Q: What is the target?

A: An mRNA interferase from Chloroflexota, possibly just one domain of it. The binder is an antibody Fv.

Q: And the site?

A: It spans loops, a short piece of strand and a helical stretch near the C-terminus, mixing charged and nonpolar side chains. All the structures and binding outcomes here are computed, and none is measured.

Q: Here are the sequences, numbered sequentially along each chain rather than by an antibody scheme.

Target: MARAPLRGEVWTVDLSPTRGDEQDLIRPAVVISSDSFNRSAAGLVMVLPVTRTRREIPFHVEVRPPEGGLRSTSYVLCDQIRTVAKERLGARRGEIAAMTMNRVAERLRVLLEL

Starting design: VH: EVQLVESGGGLIQPGGSLRLSCSASEFTFSDYAMTWVRQAPGKGLEWVSIIYSSGSTYYADSVKGRFSISRDDSRNTLYLQMNSLRAEDTAVYYCARNGGYGDPGVSVAALAIWGQGTMVTVSS VL: QSALTQPPSASGSPGQSVTISCTGTRSGVRRAALVSWYQQHPGKAPKLIISEFIYRISGVPARFSGSKSGNRASLTVSGLQTEDEADYYCSSPVGPNAIVVFGTGTKVTVL

Predicted complex (target, then binder):
């Protein structure tokens, strides 16, 4: 069926609130958890949501089409880590370039003091 | 080429007011956050204020309540209104353009383009 | 403002290398993040030379390089030339916004 997502891939993810049945929170997200964790029996992945909303925050990383399979200029929200069940992943959109993933990783190191 | 030109500096007495202007050219001004930085004679750089492209503003504690940053995107101009001036406000004031999303590898926290500065002297 | 500490001075002869550190303080920024470096010649405005620790700005000579290790950012000027004599400042954002703090500054002298 579905293979495990890989670190750096962009997938659509259902980020809907538990009780928000009419809200559409299906958004692109970047997978940041390791390939081994993504394959594990935990059934979880860690992702960063992607938005088109520009907020000029240093911890948001710009991604321009066609990178990541994104259709418009978008921002990876490094300050909004989410852990989700793999079943909440929808379609694979593409993959973030290595340079962009390095910029994401540096922001995570800062935010998490690693 | 991209340019920022500050004006409006001068000599003012303590308690006085002064408005600085920064004229921008050769880029889409409305796409960028803009920052004021000051440097007292013989001293280091001090961040003063930022205005985002959205219009949101933030200030250094040393100037909060006394200074007001604003922008007029139709005139490509950044402003700094300085009220209740004190001797410690004496400095060269630089306007700067923050890094934009069109600048690969440049953080929005970086100050990519600087003007020449305008001198403000607060003295009795 | 003592949030980022730099050595007050550094010197080298033409052709040598000079390295400047930028570190956070307990009373300020504990960890320098997304560090930028600026060069300022006497009487001139600062100029951005390095962004995000390592990315050299277009037009800046390749002898300028940035690095990071743990809580420290560094600027190295290799093949030192007389025009490299200037003040150098690092900067780091504080909090989630593009509010920055500057380092204390380093005067580089070419001997």
């Amino acid at each position: 069926m579905a293979r495990a997502p890989l670190r750096g891939e962009v997938w659509t993810v259902d980020l809907s609130p538990t009780r928000g049945d009419e809200q559409d929170l299906i958004r692109p997200a970047v997978v940041i958890s390791s390939d081994s964790f993504n394959r594990s029996a935990a059934g979880l992945v860690m992702v960063l949501p992607v938005t088109r909303t520009r907020r000029e925050i240093p911890f948001h990383v710009e991604v321009r089409p066609p990178e990541g399979g994104l259709r418009s200029t978008s921002y990876v929200l490094c300050d909004q880590i989410r852990t989700v069940a793999k079943e909440r992943l929808g379609a694979r959109r593409g993959e973030i370039a290595a340079m962009t993933m390095n910029r994401v990783a540096e922001r995570l190191r800062v935010l998490l003091e690693l | 080429e991209v340019q920022l030109v500050e004006s409006g500096g001068g000599l003012i007495q303590p308690g006085g007011s002064l408005r600085l202007s920064c004229s921008a050219s050769e880029f889409t001004f409305s796409d960028y956050a803009m920052t004021w930085v000051r440097q007292a004679p013989g001293k280091g750089l001090e961040w003063v204020s930022i205005i985002y492209s959205s219009g949101s503003t933030y200030y250094a504690d040393s100037v909060k309540g006394r200074f007001s940053i604003s922008r007029d995107d139709s005139r490509n101009t950044l402003y700094l209104q300085m009220n209740s001036l004190r001797a410690e406000d004496t400095a060269v004031y630089y306007c700067a353009r923050n890094g934009g999303y069109g600048d690969p590898g440049v953080s929005v926290a970086a100050l990519a383009i600087w003007g020449q500065g305008t001198m403000v002297t607060v003295s009795s | 403002q003592s949030a980022l500490t730099q050595p007050p001075s550094a010197s080298g002869s033409p052709g040598q290398s000079v390295t400047i550190s930028c570190t956070g303080t307990r009373s300020g920024v504990r960890r320098a993040a997304l560090v930028s470096w600026y060069q300022q010649h006497p009487g001139k405005a600062p100029k951005l030379i390095i962004s995000e620790f390592i990315y050299r700005i277009s037009g800046v000579p390749a002898r300028f390089s940035g690095s990071k290790s743990g809580n420290r950012a560094s600027l190295t000027v290799s093949g030192l030339q007389t025009e490299d004599e200037a003040d150098y400042y690092c900067s780091s954002p504080v909090g989630p916004n593009a509010i920055v703090v500057f380092g204390t500054g380093t005067k580089v002298t070419v001997l």

The start is our first reference, and any mutant that improves on the reference replaces it. One mutant has glycine in place of VH Ala109, lysine in place of VL Arg31 and methionine in place of VL Pro96. Ala109 packs on target Pro58, Arg31 hydrogen-bonds to the backbone of target Leu114, and Pro96 grazes target residues 57 to 59. What does this do to the strength of the complex?

A: It is predicted to strengthen it, so all three edits carry forward. Met96 packs on target Phe59 and Asp79, Lys31 keeps the hydrogen bond, and Gly109 only brushes Pro58. Methionine's longer reach plausibly helps, though the edits aren't separated.

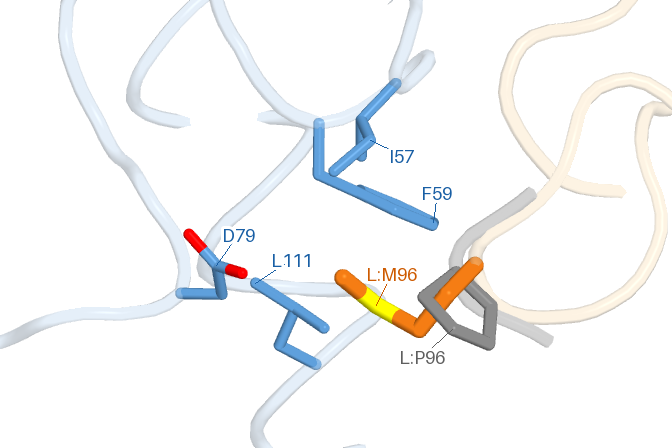
Methionine (orange) in place of VL Pro96 (gray), with target Ile57, Phe59, Asp79 and Leu111 in blue. Throughout, dashed lines are the polar contacts of just the one model drawn; the text follows the consensus of the predictions, so the two can differ.

Q: Take leucine in place of VH Asp103, which has no steady contact, and glycine in place of VL Leu34, which packs on target Phe59 and Arg107. Should I worry about binding?

A: Yes, it is predicted to worsen sharply, and the mutant can't be placed reliably on the target. Glycine leaves no side chain to fill leucine's space, a likely cost, though Leu103 may contribute.

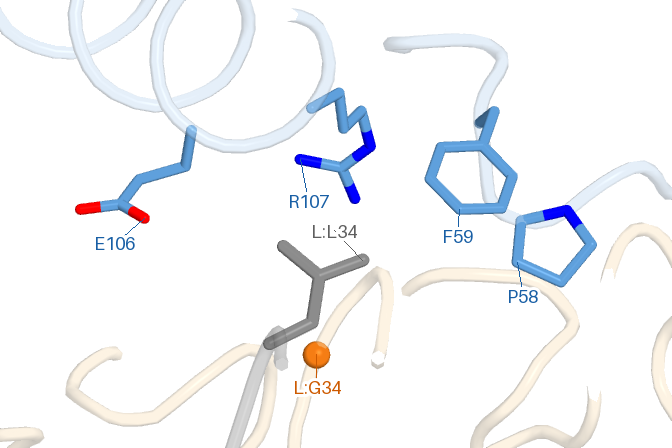
Glycine in place of VL Leu34, with target Pro58, Phe59, Glu106 and Arg107.

Q: VL Ala98 just brushes target Pro58. With proline in its place, would the binder hold more firmly?

A: No, less firmly, by the prediction. Pro98 grazes target Glu56 and Pro58. Elsewhere, VH Gly102 gains a backbone hydrogen bond to target Glu62, while VH Tyr101 loses its packing on target Arg64. These contacts don't clearly explain the drop.

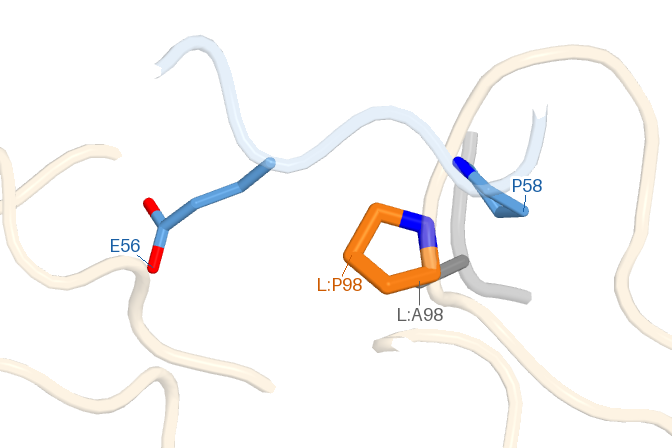
Proline in place of VL Ala98, with target Glu56 and Pro58.

Q: What about asparagine in place of VH Gly105, which lightly meets target Met99 and Arg103, plus proline in place of VL Met96, which packs on target Phe59 and Asp79?

A: The modelled complex is far weaker, with no trustworthy arrangement. Proline presumably gives up methionine's packing, but the starting design docks with Pro96, so Asn105 is suspect too.

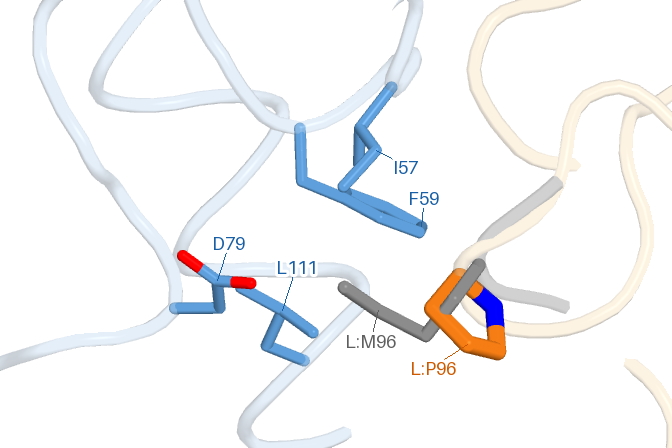
Proline in place of VL Met96, with target Ile57, Phe59, Asp79 and Leu111.

Q: Consider aspartate in place of VH Ser53, tryptophan in place of VH Gly105 and glutamate in place of VL Tyr55. Ser53 hydrogen-bonds to target Glu56, Gly105 skims target Met99 and Arg103, and Tyr55 packs on both and hydrogen-bonds to target Asn102. Is there cause for concern?

A: Yes, predicted binding is much worse, and the docking is uncertain. Aspartate could repel Glu56, tryptophan could crowd the helix, and glutamate lacks tyrosine's ring. Any of these might be responsible.

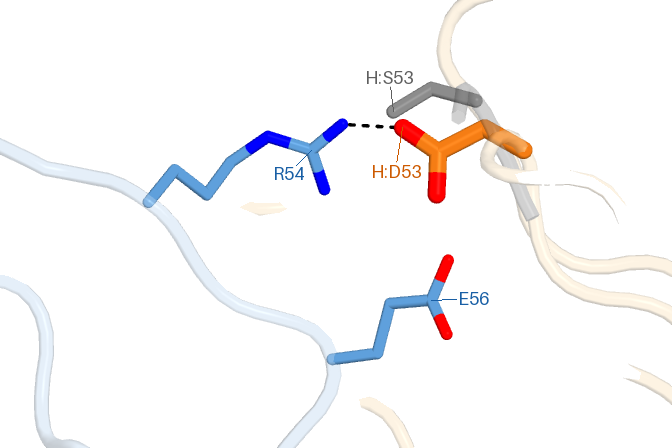
Aspartate in place of VH Ser53, with target Arg54 and Glu56.

Q: Suppose we have leucine in place of both VH Tyr32 and VH Ala33, and valine in place of VL Leu34. Tyr32 grazes target Glu56, Ala33 makes a backbone hydrogen bond to it, and Leu34 packs on target Phe59 and Arg107. Would the hold be firmer?

A: No, it is expected to be far looser, and no dependable complex emerges. Valine may be too short to stand in for Leu34, or Leu33 may crowd Glu56.

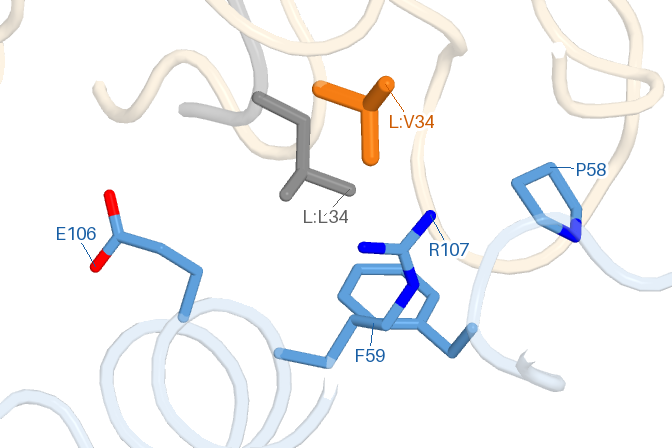
Valine in place of VL Leu34, with target Pro58, Phe59, Glu106 and Arg107.

Q: VH Tyr52 packs on target Glu56, and VL Ala98 brushes target Pro58. What do arginine in place of Tyr52 and proline in place of Ala98 do together?

A: They strengthen the predicted complex, and both join the reference. Arg52 still packs on Glu56 and hydrogen-bonds to the target backbone at Arg55 and Glu56. Pro98 makes only glancing contact, and VL Met96 gains packing on target Ile57. Since Pro98 alone fares worse, arginine probably supplies the gain, its long side chain donating hydrogen bonds to an exposed loop.

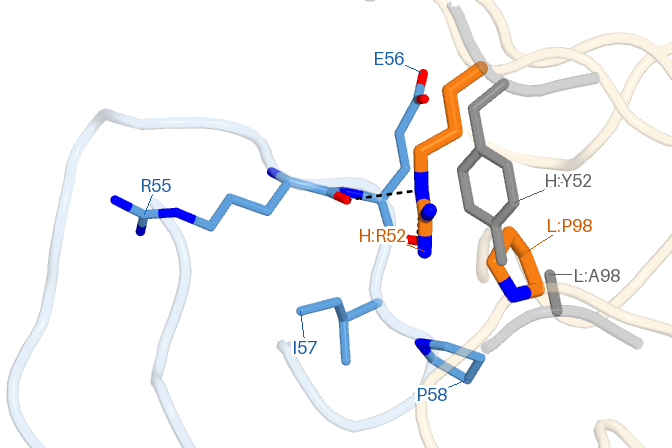
Arginine in place of VH Tyr52 and proline in place of VL Ala98, with target Arg55, Glu56, Ile57 and Pro58.

Q: Should I worry about leucine in place of VL Asn97, which hardly meets target Pro58?

A: No, predicted binding is about the same, so the reference stands. Leucine stays just as peripheral, apparently with little to bury itself against, although VH Arg52 loses its packing on target Glu56.

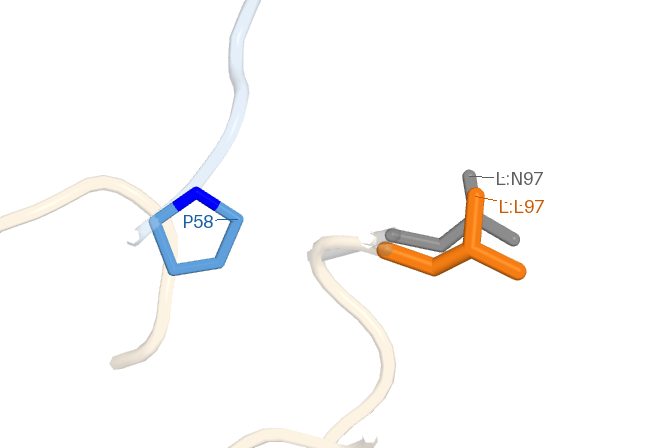
Leucine in place of VL Asn97, with target Pro58.

Q: Would proline in place of VH Gly102, which skims target Arg64, give a firmer hold?

A: No, about as firm as before in the prediction, and it isn't kept. Pro102 has no steady contact, and VH Tyr101 loses packing on target Thr73. The position seems to contribute little directly.

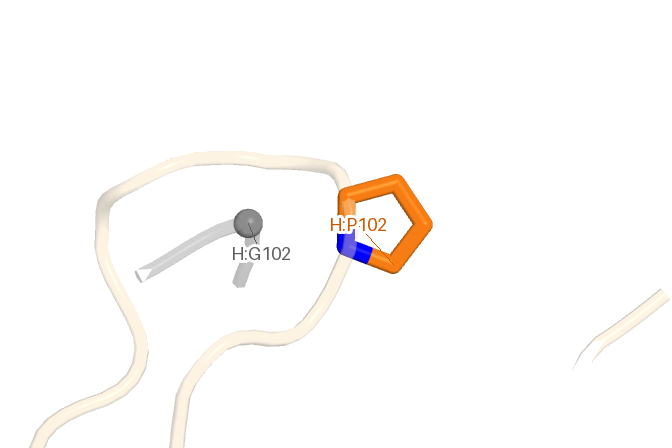
Proline in place of VH Gly102, with the old binder laid onto the new pose and no target residue close enough to draw.

Q: VH Gly105 now grazes target Arg103. What does proline in its place do?

A: It strengthens the modelled complex and enters the reference. Pro105 packs on target Met99 and Arg103, while VH Tyr101 trades target Thr73 for Glu62. The compact ring probably suits the helix surface and may stiffen CDR-H3. Asparagine and tryptophan here appear only alongside other edits, so the comparison with them is loose.

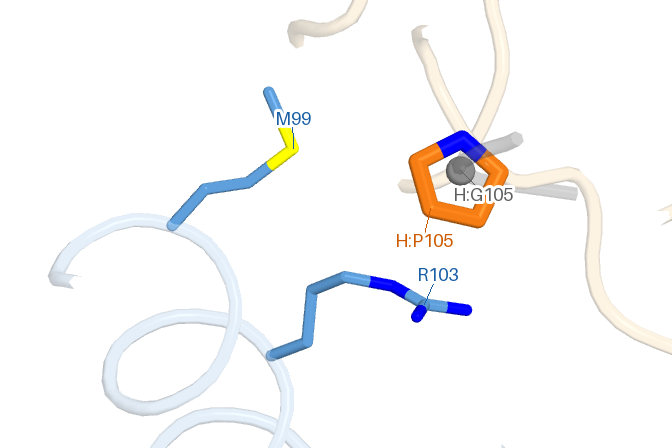
Proline in place of VH Gly105, with target Met99 and Arg103.

Q: In VH, take glutamine in place of Tyr32, tyrosine in place of Arg52 and histidine in place of Val108. Tyr32 brushes target Arg54 and Glu56, Arg52 hydrogen-bonds to that loop's backbone, and Val108 packs on target Glu56, Ile57 and Pro58. Should I be uneasy?

A: Yes, computed binding falls steeply. Tyr52 lacks arginine's hydrogen bonds, His108 packs only on Glu56, and Gln32 merely grazes it. New packing by VH Ala33 and VL Pro98 apparently can't make up for the looser grip on the loop.

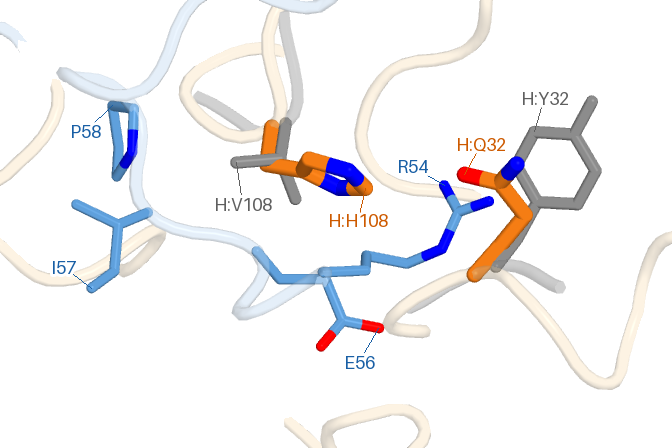
Histidine in place of VH Val108 and glutamine in place of VH Tyr32, with target Arg54, Glu56, Ile57 and Pro58.

Q: VH Asp31 makes a backbone hydrogen bond to target Arg54. Would lysine in its place, with glutamine in place of that same VH Val108, hold more firmly?

A: No, the predicted hold is weaker. Lys31 keeps the bond, but Gln108 loses target Ile57 and Pro58. Nearby contacts shuffle, with VH Arg52 swapping its packing on target Glu56 for a salt bridge. A polar side chain probably suits valine's nonpolar patch poorly, though lysine near Arg54 could also cost something.

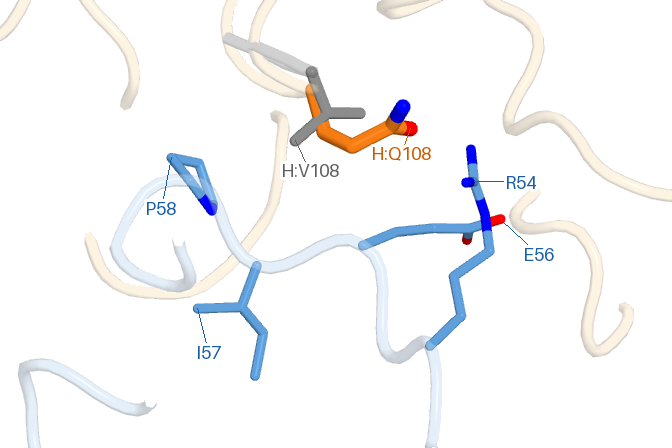
Glutamine in place of VH Val108, with target Arg54, Glu56, Ile57 and Pro58.

Q: What comes of glutamate in place of VH Pro104, which grazes target Met99, and threonine in place of VL Tyr55, which packs on target Met99 and Arg103?

A: A much weaker predicted complex. Thr55 makes no lasting contact, Glu104 only brushes target Arg64, and VH Tyr101 shifts from target Glu62 and Arg64 to Arg54. Threonine is probably too short to reach the helix, and losing proline may reshape CDR-H3.

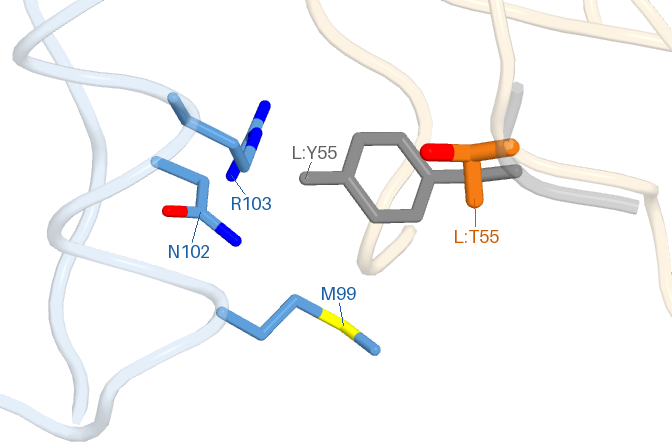
Threonine in place of VL Tyr55, with target Met99, Asn102 and Arg103.

Q: VH Ser54 skims target Glu56, and VL Lys31 hydrogen-bonds to the backbone of target Leu114. Should glycine in place of Ser54 and arginine in place of Lys31 worry me?

A: No, they seem to leave predicted binding alone, and the reference stays. Gly54 loses a marginal contact, and Arg31 makes the same hydrogen bond, suggesting either basic residue serves.

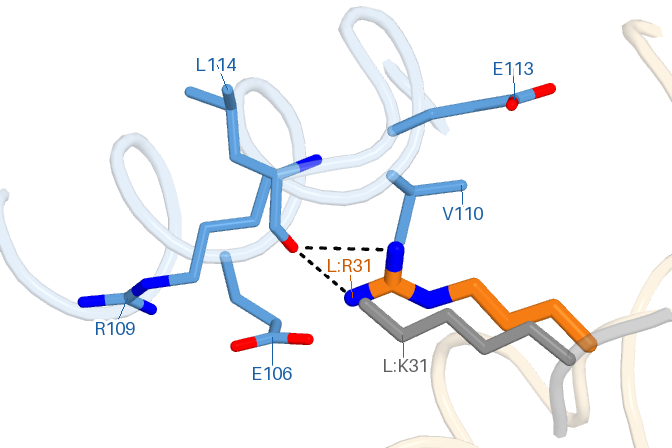
Arginine in place of VL Lys31, with target Glu106, Arg109, Val110, Glu113 and Leu114.

Q: Which design is best overall?

A: The reference carrying VH Arg52, Pro105 and Gly109 with VL Lys31, Met96 and Pro98. It is predicted to bind far better than the start, with a confidently modelled interface.

Final design: VH: EVQLVESGGGLIQPGGSLRLSCSASEFTFSDYAMTWVRQAPGKGLEWVSIIRSSGSTYYADSVKGRFSISRDDSRNTLYLQMNSLRAEDTAVYYCARNGGYGDPPVSVGALAIWGQGTMVTVSS VL: QSALTQPPSASGSPGQSVTISCTGTRSGVRKAALVSWYQQHPGKAPKLIISEFIYRISGVPARFSGSKSGNRASLTVSGLQTEDEADYYCSSPVGMNPIVVFGTGTKVTVL

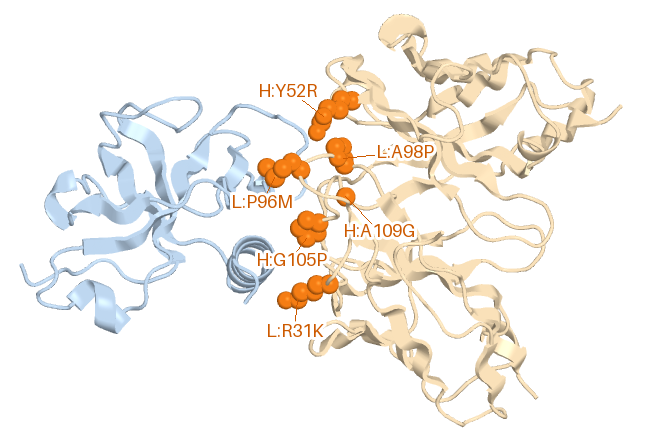
The whole final complex, with the target pale blue, the binder pale orange and side chains that differ from the start as orange spheres.

Q: So what does this target want from a binder?

A: At the target loop from Arg54 to Phe59, the predictions favor hydrogen-bond donors, as in VH Arg52 and Ser53, beside nonpolar packing from VH Val108 and VL Leu34 and Met96. Against the helix they favor rings, VH Pro105 and VL Tyr55, on target Met99 and Arg103. VL Glu52 forms salt bridges with target Arg103 and Arg107, and VL Lys68 with target Glu106, though neither binder position is varied. Lysine or arginine suits VL 31.

On evidence mostly from combined edits, the predictions argue against shrinking VL Leu34, losing the ring of VL Tyr55, making VH 108 polar or putting an acid at VH 53, next to target Glu56.